Editing a minibinder against a lactose phosphotransferase system repressor

The binder covers an alanine-rich surface of the lactose phosphotransferase system repressor from Actinomycetes, made up of a strand near the end of the chain and the helices and loops beside it. All structures and binding effects described here, however believable, are computed predictions rather than measurements.

Target sequence: MKSFARHQLILDRVALGDSILIDDLVTATGASPSTVRRDIRELEQSGHVVSLRGGAIRAEERAAELPAAMKSKINRDEKVAIARAAAAMVVEGETIYVDSGTSLTEFMVALPNIAVHVITSNTQVLGMVPRPKVTVTALGGDYLPDIGSVAGTMTDRQLEDLYFDRAFIGVTGIDADAGVTTFDIREANKKRLVQAHSRETVVLADSSKFDVVSLCRSFGLAACTVVSDRHAPVLDAAAAYVVAGS

Starting 70-residue minibinder: SREELIEKMIEYASQFPAVFPLYKKDEDGKLREFLLYLNLKTGRFEEIEVNEEEAEKFLKEYREEEKRLQ

Backbone model:
């Protein structure tokens, strides 16, 4: 098993519970104990796991934002349903923005093979098999590996000259007053610029994001469509909302 | 071609949900209810305003037509 795949397996297993024994990771990966310890050291150095007494590890709590691999496991059925509903809003011939975040990675999976131009800051999208009719342009800038994103001043300068028919935006939280919020200032500024340059803005927010105010506000809900897994009072602050799944 | 688009969107509908509740605020701030659905004749997603009874009827008829096309 290659290092990248092995690291993902370790992160997936750590995300399922409070902690996991290193011996169980040896069994799960099929790698040698020395290989697994090296992997754990690398993941610890990058801020993803913490070593515990008794030969166990746990996920790093509040390392800024959860790693993309761990977030892909949280509320996955809801994220898939939301992604499918959001993909239904795409019109053939559009130029769309696809944001970073695991909900937007699922959006790209759900996107049908239609003639659309995707501009994205989502680095996981670049590893996907290209669809024949979908064209993808990647934004440049600072790589944020923990969230699978590109952001910062170079990204913002690119966005200043770009306009979108529709933007698909991820969130850390949504709130009736604070609007779309996120943990990282560079992400927040990127989302704000995209919203300002988009004819339509579609926010993908599973119900775990309701009434959560994170560090940075990007924009208010009043001009947005929110796609979520269920009804909630916070959605009444949006211009429109779609309920995906049951 | 247009025929190819319709065929591809019907194939899409067989793999994914093709009808979603959609709620929009009007000028007075009142929520109005719609269905966002894949039109099986055009291959495009469209909106129709519904009440609860109309939504139930639409979904029943839509599911029946979807089965006929499979």
């Amino acid at each position: 098993m290659k290092s990248f795949a092995r690291h993902q397996l370790i992160l997936d297993r750590v995300a399922l519970g409070d902690s996991i024994l290193i011996d169980d990771l040896v069994t799960a990966t099929g790698a040698s104990p020395s290989t697994v310890r090296r992997d754990i050291r690398e993941l610890e150095q990058s801020g993803h796991v913490v070593s515990l007494r008794g030969g166990a590890i746990r996920a790093e709590e509040r390392a800024a934002e959860l790693p993309a691999a761990m977030k892909s496991k949280i509320n996955r059925d809801e994220k898939v349903a939301i992604a499918r509903a959001a993909a239904a809003m795409v019109v053939e011939g559009e130029t769309i923005y696809v944001d970073s975040g695991t909900s937007l990675t699922e959006f790209m999976v759900a996107l049908p093979n239609i003639a659309v131009h995707v501009i994205t800051s989502n680095t996981q999208v670049l590893g996907m098999v290209p669809r024949p009719k979908v064209t993808v342009t990647a934004l440049g800038g600072d790589y944020l590996p923990d969230i699978g994103s590109v952001a910062g001043t170079m990204t913002d300068r690119q966005l200043e000259d770009l306009y979108f028919d529709r933007a698909f935006i991820g969130v850390t939280g949504i709130d009736a007053d604070a609007g779309v919020t996120t943990f990282d200032i560079r992400e927040a500024n990127k989302k704000r610029l995209v919203q300002a340059h988009s004819r339509e803005t579609v926010v993908l927010a599973d119900s775990s994001k309701f009434d959560v105010v994170s560090l940075c506000r990007s924009f208010g809900l009043a001009a947005c469509t929110v796609v979520s897994d269920r009804h909630a009072p916070v959605l009444d602050a949006a211009a429109a909302y779609v309920v995906a799944g049951s | 071609s247009r025929e190819e688009l319709i065929e591809k969107m019907i194939e899409y509908a067989s793999q994914f949900p093709a009808v979603f509740p959609l709620y929009k605020k009007d000028e007075d701030g009142k929520l109005r209810e719609f269905l966002l659905y894949l039109n099986l004749k055009t291959g495009r997603f469209e909106e129709i305003e519904v009440n609860e009874e109309e939504a139930e009827k639409f979904l029943k008829e839509y599911r029946e037509e979807e089965k006929r096309l499979q």

At the outset, the binder's first strand pairs with the target's through backbone hydrogen bonds: Pro21, Tyr23 and Lys25 meet target Val243, Tyr241 and Ala239, respectively. Binder Phe16, Phe20 and Phe45 rest on the target helix bearing Arg84, Ala85 and Ala88. Every edit is to the binder, and each design is compared with the parent sequence, meaning the best so far.

1. Q: What happens with valine in place of Pro17 and tyrosine in place of Phe20? A: The pair is predicted to diminish binding and is dropped. In the parent sequence, loop residue Pro17 grazes target Arg84, while Phe20, on the first strand, lies against Arg84, Ala85 and Ala88. The variant cannot be placed reliably, so the loss could stem from a looser loop, the added hydroxyl or both.

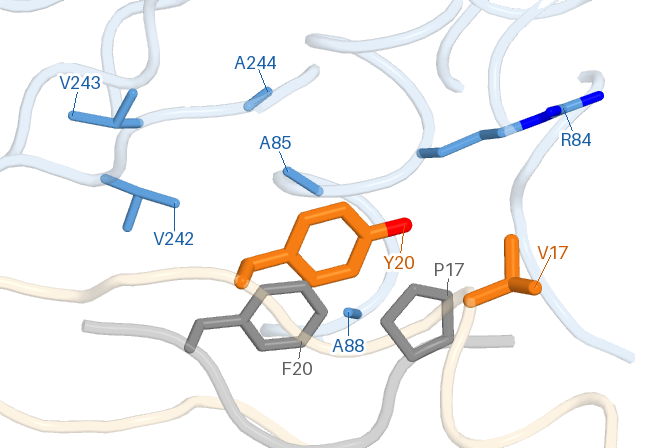
Tyrosine in place of Phe20 and valine in place of Pro17, with old side chains gray, new ones orange and target residues, including Arg84, Ala85 and Ala88, blue. Dashes in these pictures mark polar contacts in a single prediction; the description keeps to bonds found in a majority of the models.

2. Q: What about phenylalanine in place of Met9, leucine in place of Pro21 and tyrosine in place of Lys25? A: The modelled interaction gets weaker, and the parent sequence stays. Met9, in the first helix, only brushes target Pro112 and Ile114. Pro21 and Lys25 take part in the strand pairing, and Lys25 also hydrogen-bonds to the backbone of target Asp236. No dependable binding arrangement emerges, and no single edit can be blamed.

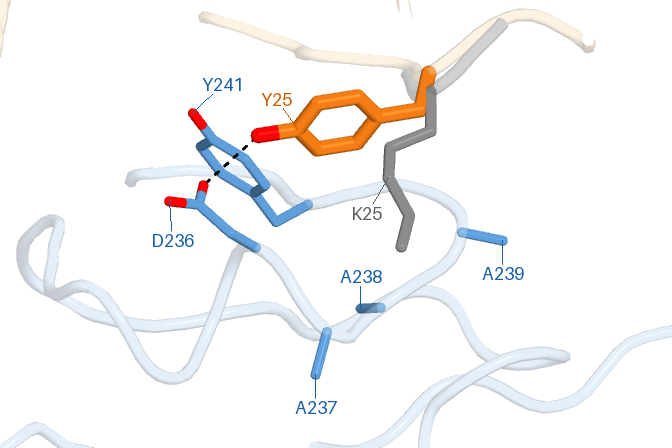
Tyrosine in place of Lys25, with target Asp236, Ala239 and Tyr241.

3. Q: How does leucine in place of both Phe20 and Lys25 fare? A: This design is expected to be a much weaker binder and is discarded. Its position on the target is uncertain. Leucine offers neither a flat ring for target Ala85 and Ala88 nor an amino group for the Asp236 backbone, and either loss could matter.

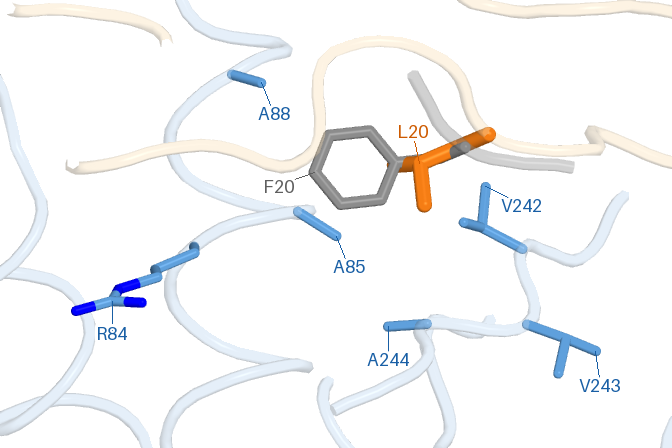
Leucine in place of Phe20, with target Arg84, Ala85 and Ala88.

4. Q: And methionine in place of Phe20 on its own? A: It is predicted to diminish binding, so Phe20 stays. There is no trustworthy model of the new contacts. Methionine is hydrophobic but flexible, which suggests that the small target side chains of Ala85 and Ala88 are better covered by a broad, rigid ring.

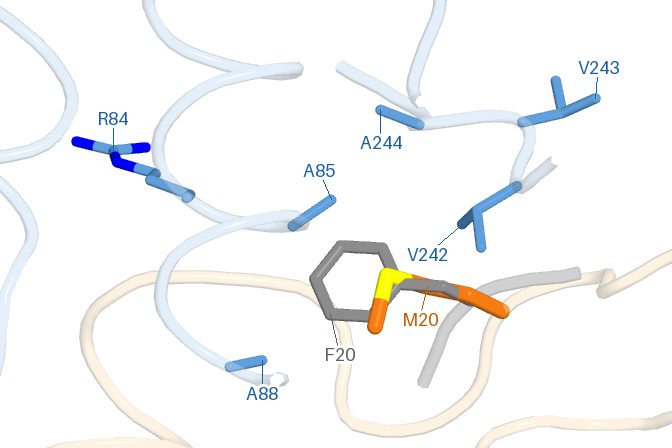
Methionine in place of Phe20, with target Arg84, Ala85 and Ala88.

5. Q: What does lysine in place of Ser14 do? A: The modelled interaction gets stronger, and this design becomes the parent sequence. Neither residue at this first-helix position touches the target consistently, and binder Tyr12 loses its contact with target Pro112. Lysine generally suits a helix better than serine does, but the contacts do not explain the gain.

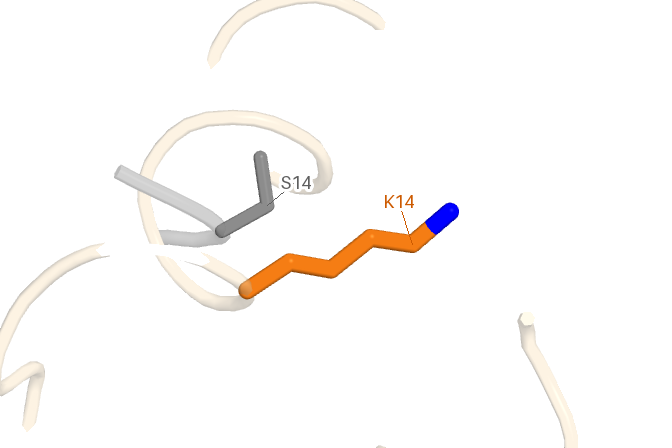
Lysine in place of Ser14, with no target residue near enough to draw.

6. Q: How does arginine in place of Phe45 turn out? A: It is predicted to diminish binding sharply and is not kept. Phe45, on the third strand, covers target Ala88, whereas the variant finds no convincing placement. A flexible, charged side chain is probably a poor partner for alanine's nonpolar methyl group.

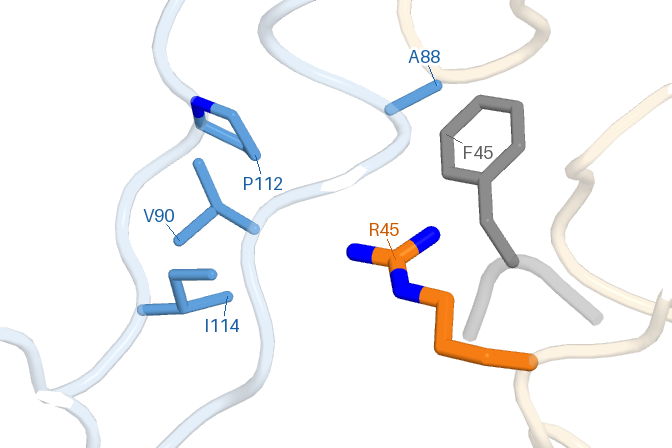
Arginine in place of Phe45, laid onto the parent sequence's pose, with target Ala88, Val90, Pro112 and Ile114.

7. Q: What follows from valine in place of Lys24? A: The design is expected to be a weaker binder, so Lys24 remains. Both side chains lie against target Ala240 from the first strand, and binder Phe20 even gains contact with target Arg84. These contacts leave the decline unexplained, though length or positive charge may count here.

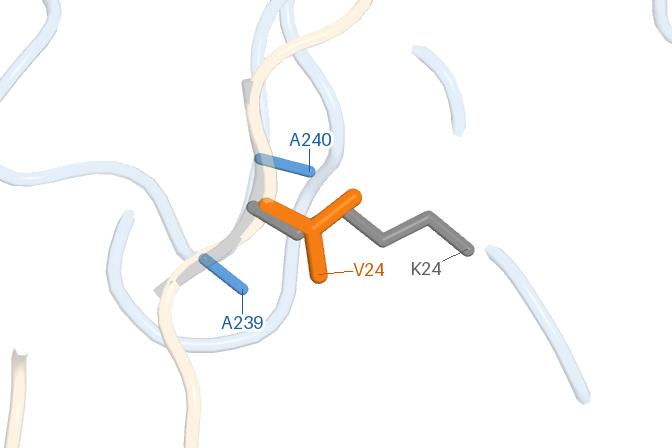
Valine in place of Lys24, with target Ala239 and Ala240.

8. Q: What comes of tryptophan in place of Phe16, leucine in place of Tyr23 and tyrosine in place of Leu36? A: The modelled interaction gets much weaker, and all three edits are dropped. Beforehand, loop residue Phe16 leans on target Arg84, Tyr23 spans His231, Tyr241 and Val243, and second-strand Leu36 skims Ala85, Ala88 and Met89. The variant has no reliable placement. Losing the ring at position 23 may hurt, as may crowding from the two larger residues.

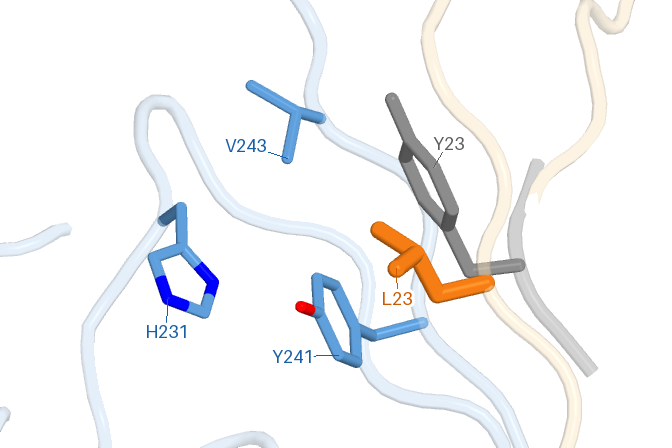
Leucine in place of Tyr23, with target His231, Tyr241 and Val243.

9. Q: What is the effect of histidine in place of Tyr12? A: The edit is predicted to diminish binding and is set aside. From the first helix, Tyr12 just reaches target Arg84, while the smaller histidine makes no lasting contact. Binder Met9 also loses touch with target Pro112, so the tyrosine may help position this helix.

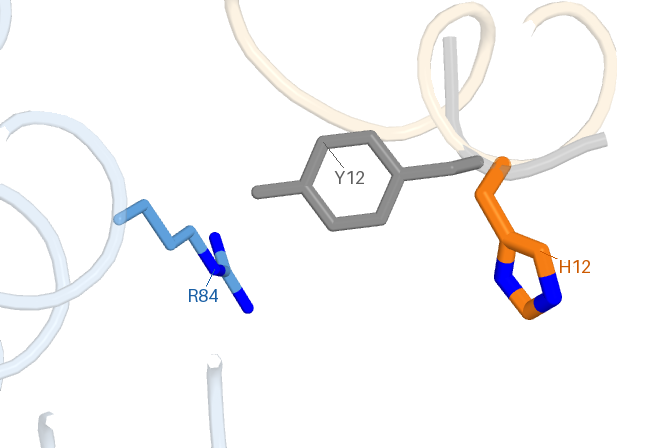
Histidine in place of Tyr12, with target Arg84.

10. Q: How about glutamine in place of Phe16? A: Predicted binding is about the same, and the parent sequence stands. Glutamine still rests against target Arg84 and adds a hydrogen bond to it. Binder Tyr12 also gains contact with target Pro112 and a hydrogen bond to the Ala110 backbone. These additions may merely offset the lost ring, since polar groups give up bonds to water when they pair.

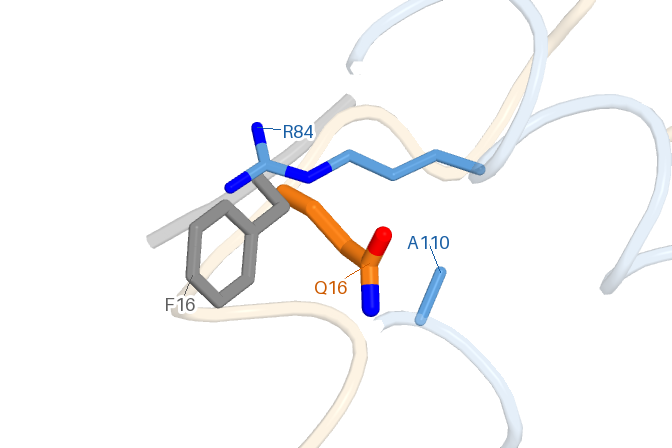
Glutamine in place of Phe16, with target Arg84 and Ala110.

11. Q: What happens with phenylalanine in place of Tyr23 and arginine in place of Lys24? A: The design is expected to be a stronger binder, and both edits carry forward. Phe23 keeps the backbone bond and side-chain contact with target Tyr241 but gives up His231 and Val243, which binder Ile6 and Ile10 now touch. Arg24 lies on target Ala240, as lysine did. Binder Phe20 gains contact with target Arg84, while Phe16 loses it and Met9 leaves target Pro112. Removing the hydroxyl may let the first helix settle closer, though this design cannot separate the two edits.

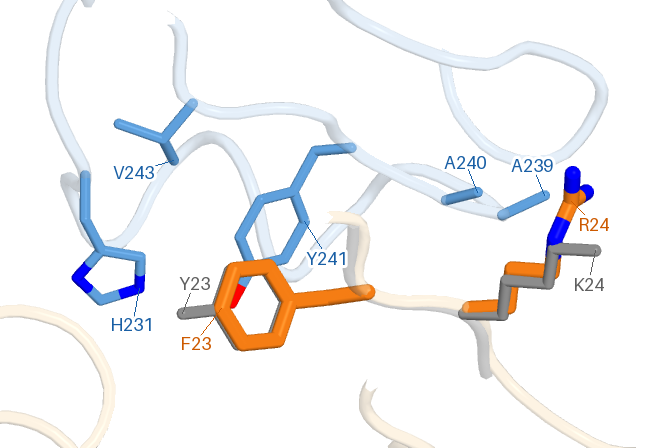
Phenylalanine in place of Tyr23 and arginine in place of Lys24, with target His231, Ala240, Tyr241 and Val243.

12. Q: What does alanine in place of Pro21 do? A: It is predicted to boost binding and joins the parent sequence. The backbone hydrogen bond to target Val243 survives, although proline's side-chain contact with that residue goes. Proline lacks a backbone NH and constrains the chain, so alanine may allow a more regular first strand.

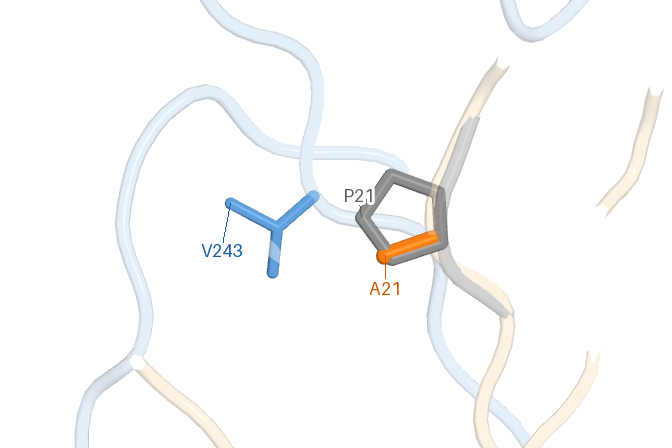
Alanine in place of Pro21, with target Val243.

13. Q: What about tyrosine in place of Phe23, restoring the original residue? A: The modelled interaction gets much weaker, and Phe23 is retained. Tyrosine makes the same contacts with target Tyr241, but the binder shifts. Its Ile6, Ile10 and Lys14 lose target His231, Val243 and Gly245, respectively, while Phe16 regains target Arg84. This isolates the hydroxyl, which in this sequence appears to keep the first helix from seating.

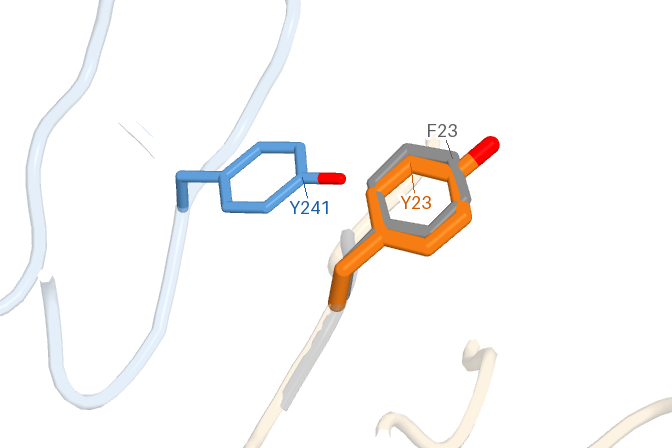
Tyrosine in place of Phe23, with target Tyr241.

14. Q: How do arginine in place of Glu3, aspartate in place of Glu7 and tyrosine in place of Phe20 fare together? A: They are predicted to boost binding and form the new parent sequence. Both first-helix glutamates only graze target His231. Arg3 now lies against it and hydrogen-bonds to its backbone, Asp7 hydrogen-bonds to it too, and binder Ile10 moves into contact. Tyr20 keeps target Ala85, Ala88 and Ala244 but leaves Arg84, and binder Ala21 loses its backbone bond to target Val243. The new bonds around His231 are a plausible source of the gain, but no edit is isolated.

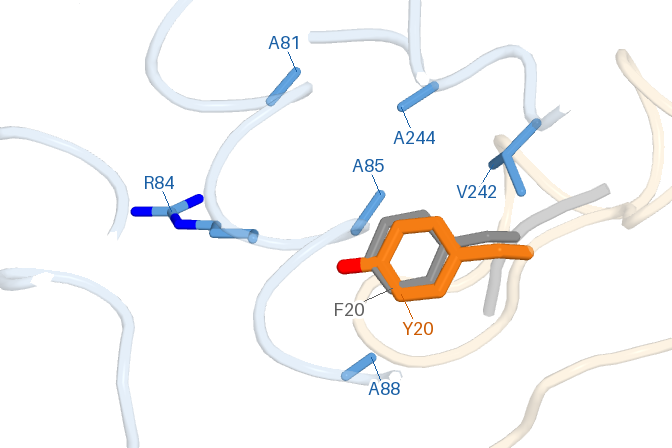
Tyrosine in place of Phe20, with target Arg84, Ala85, Ala88 and Ala244.

15. Q: What results from tyrosine in place of Leu22? A: The modelled interaction is essentially unchanged, so Leu22 stays. Both first-strand residues touch target Val242. The larger ring also reaches target Met89, and binder Ala21 recovers its backbone bond to target Val243. There seems to be room here, but filling it brings no clear predicted benefit.

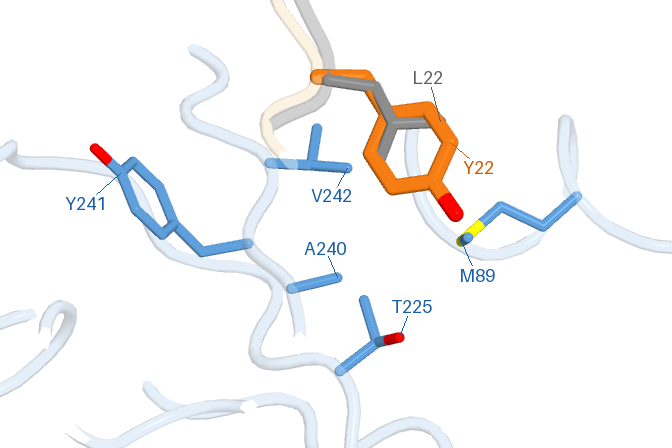
Tyrosine in place of Leu22, with target Met89 and Val242.

16. Q: And valine in place of both Ile6 and Lys25? A: This design is expected to be a far weaker binder and is not adopted. Where it sits on the target is unclear. Valine might fall short of target His231 at position 6, and its side chain cannot hydrogen-bond to the target Asp236 backbone at position 25. Either shortcoming could be responsible.

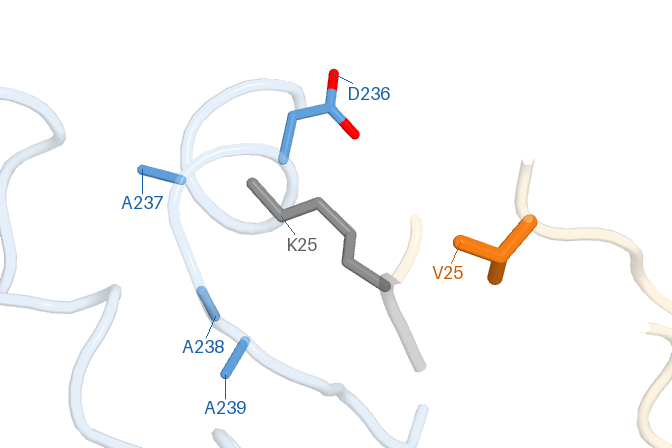
Valine in place of Lys25, laid onto the parent sequence's pose, with target Asp236 through Ala239.

17. Q: What does serine in place of Lys14 do? A: Predicted binding holds about level, and the parent sequence is kept. Lys14 by now touches target Gly245, whereas serine makes no consistent contact and the binder shifts. The advantage of lysine in design 5 therefore seems to depend on the surrounding sequence.

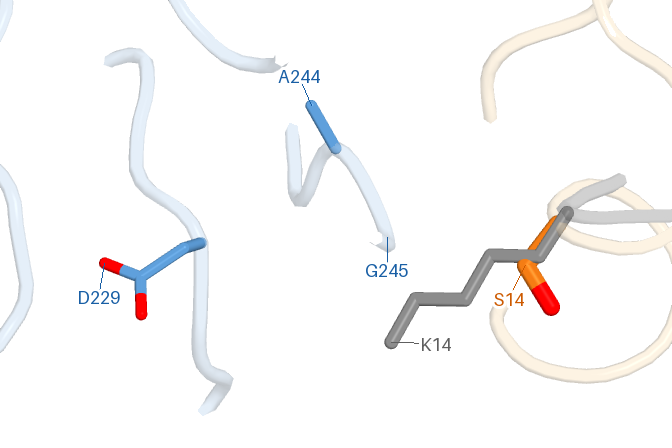
Serine in place of Lys14, with target Asp229, Ala244 and Gly245.

The best overall is design 14, which carries Arg3, Asp7, Lys14, Tyr20, Ala21, Phe23 and Arg24. It is expected to be a much stronger binder than the starting design, and its interface is modelled with confidence.

Final sequence: SRRELIDKMIEYAKQFPAVYALFRKDEDGKLREFLLYLNLKTGRFEEIEVNEEEAEKFLKEYREEEKRLQ

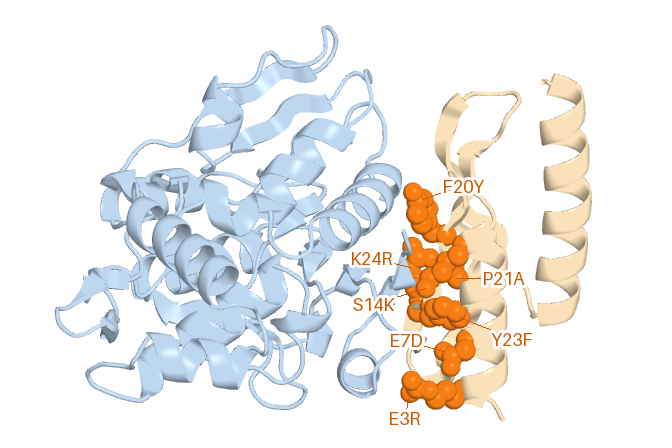
The final complex, with the target pale blue, the binder pale orange and side chains that differ from the start as orange spheres.

For this target, the predictions favor a binder strand paired with the Ala239 to Val243 stretch. They prefer alanine to proline at binder position 21, phenylalanine at 23 against target Tyr241, and a long, basic residue at 24 over Ala240. Lys25 looks worth keeping for its bond to the target Asp236 backbone: every replacement comes with weaker predicted binding, though always alongside other edits.

On the target helix around Ala85 and Ala88, the predictions favor aromatic rings at binder positions 20 and 45. The final model adds binder Leu36 on Ala88 and a salt bridge from binder Arg44 to target Glu92. Around target His231 and Val243, the favored arrangement combines hydrophobic Ile6 and Ile10 with hydrogen-bonding Arg3 and Asp7.

Binder positions 14, 16 and 22 show some tolerance. The predictions argue against tyrosine at 23 once the first helix is seated, and against arginine at 45, methionine at 20, valine at 24 and histidine at 12.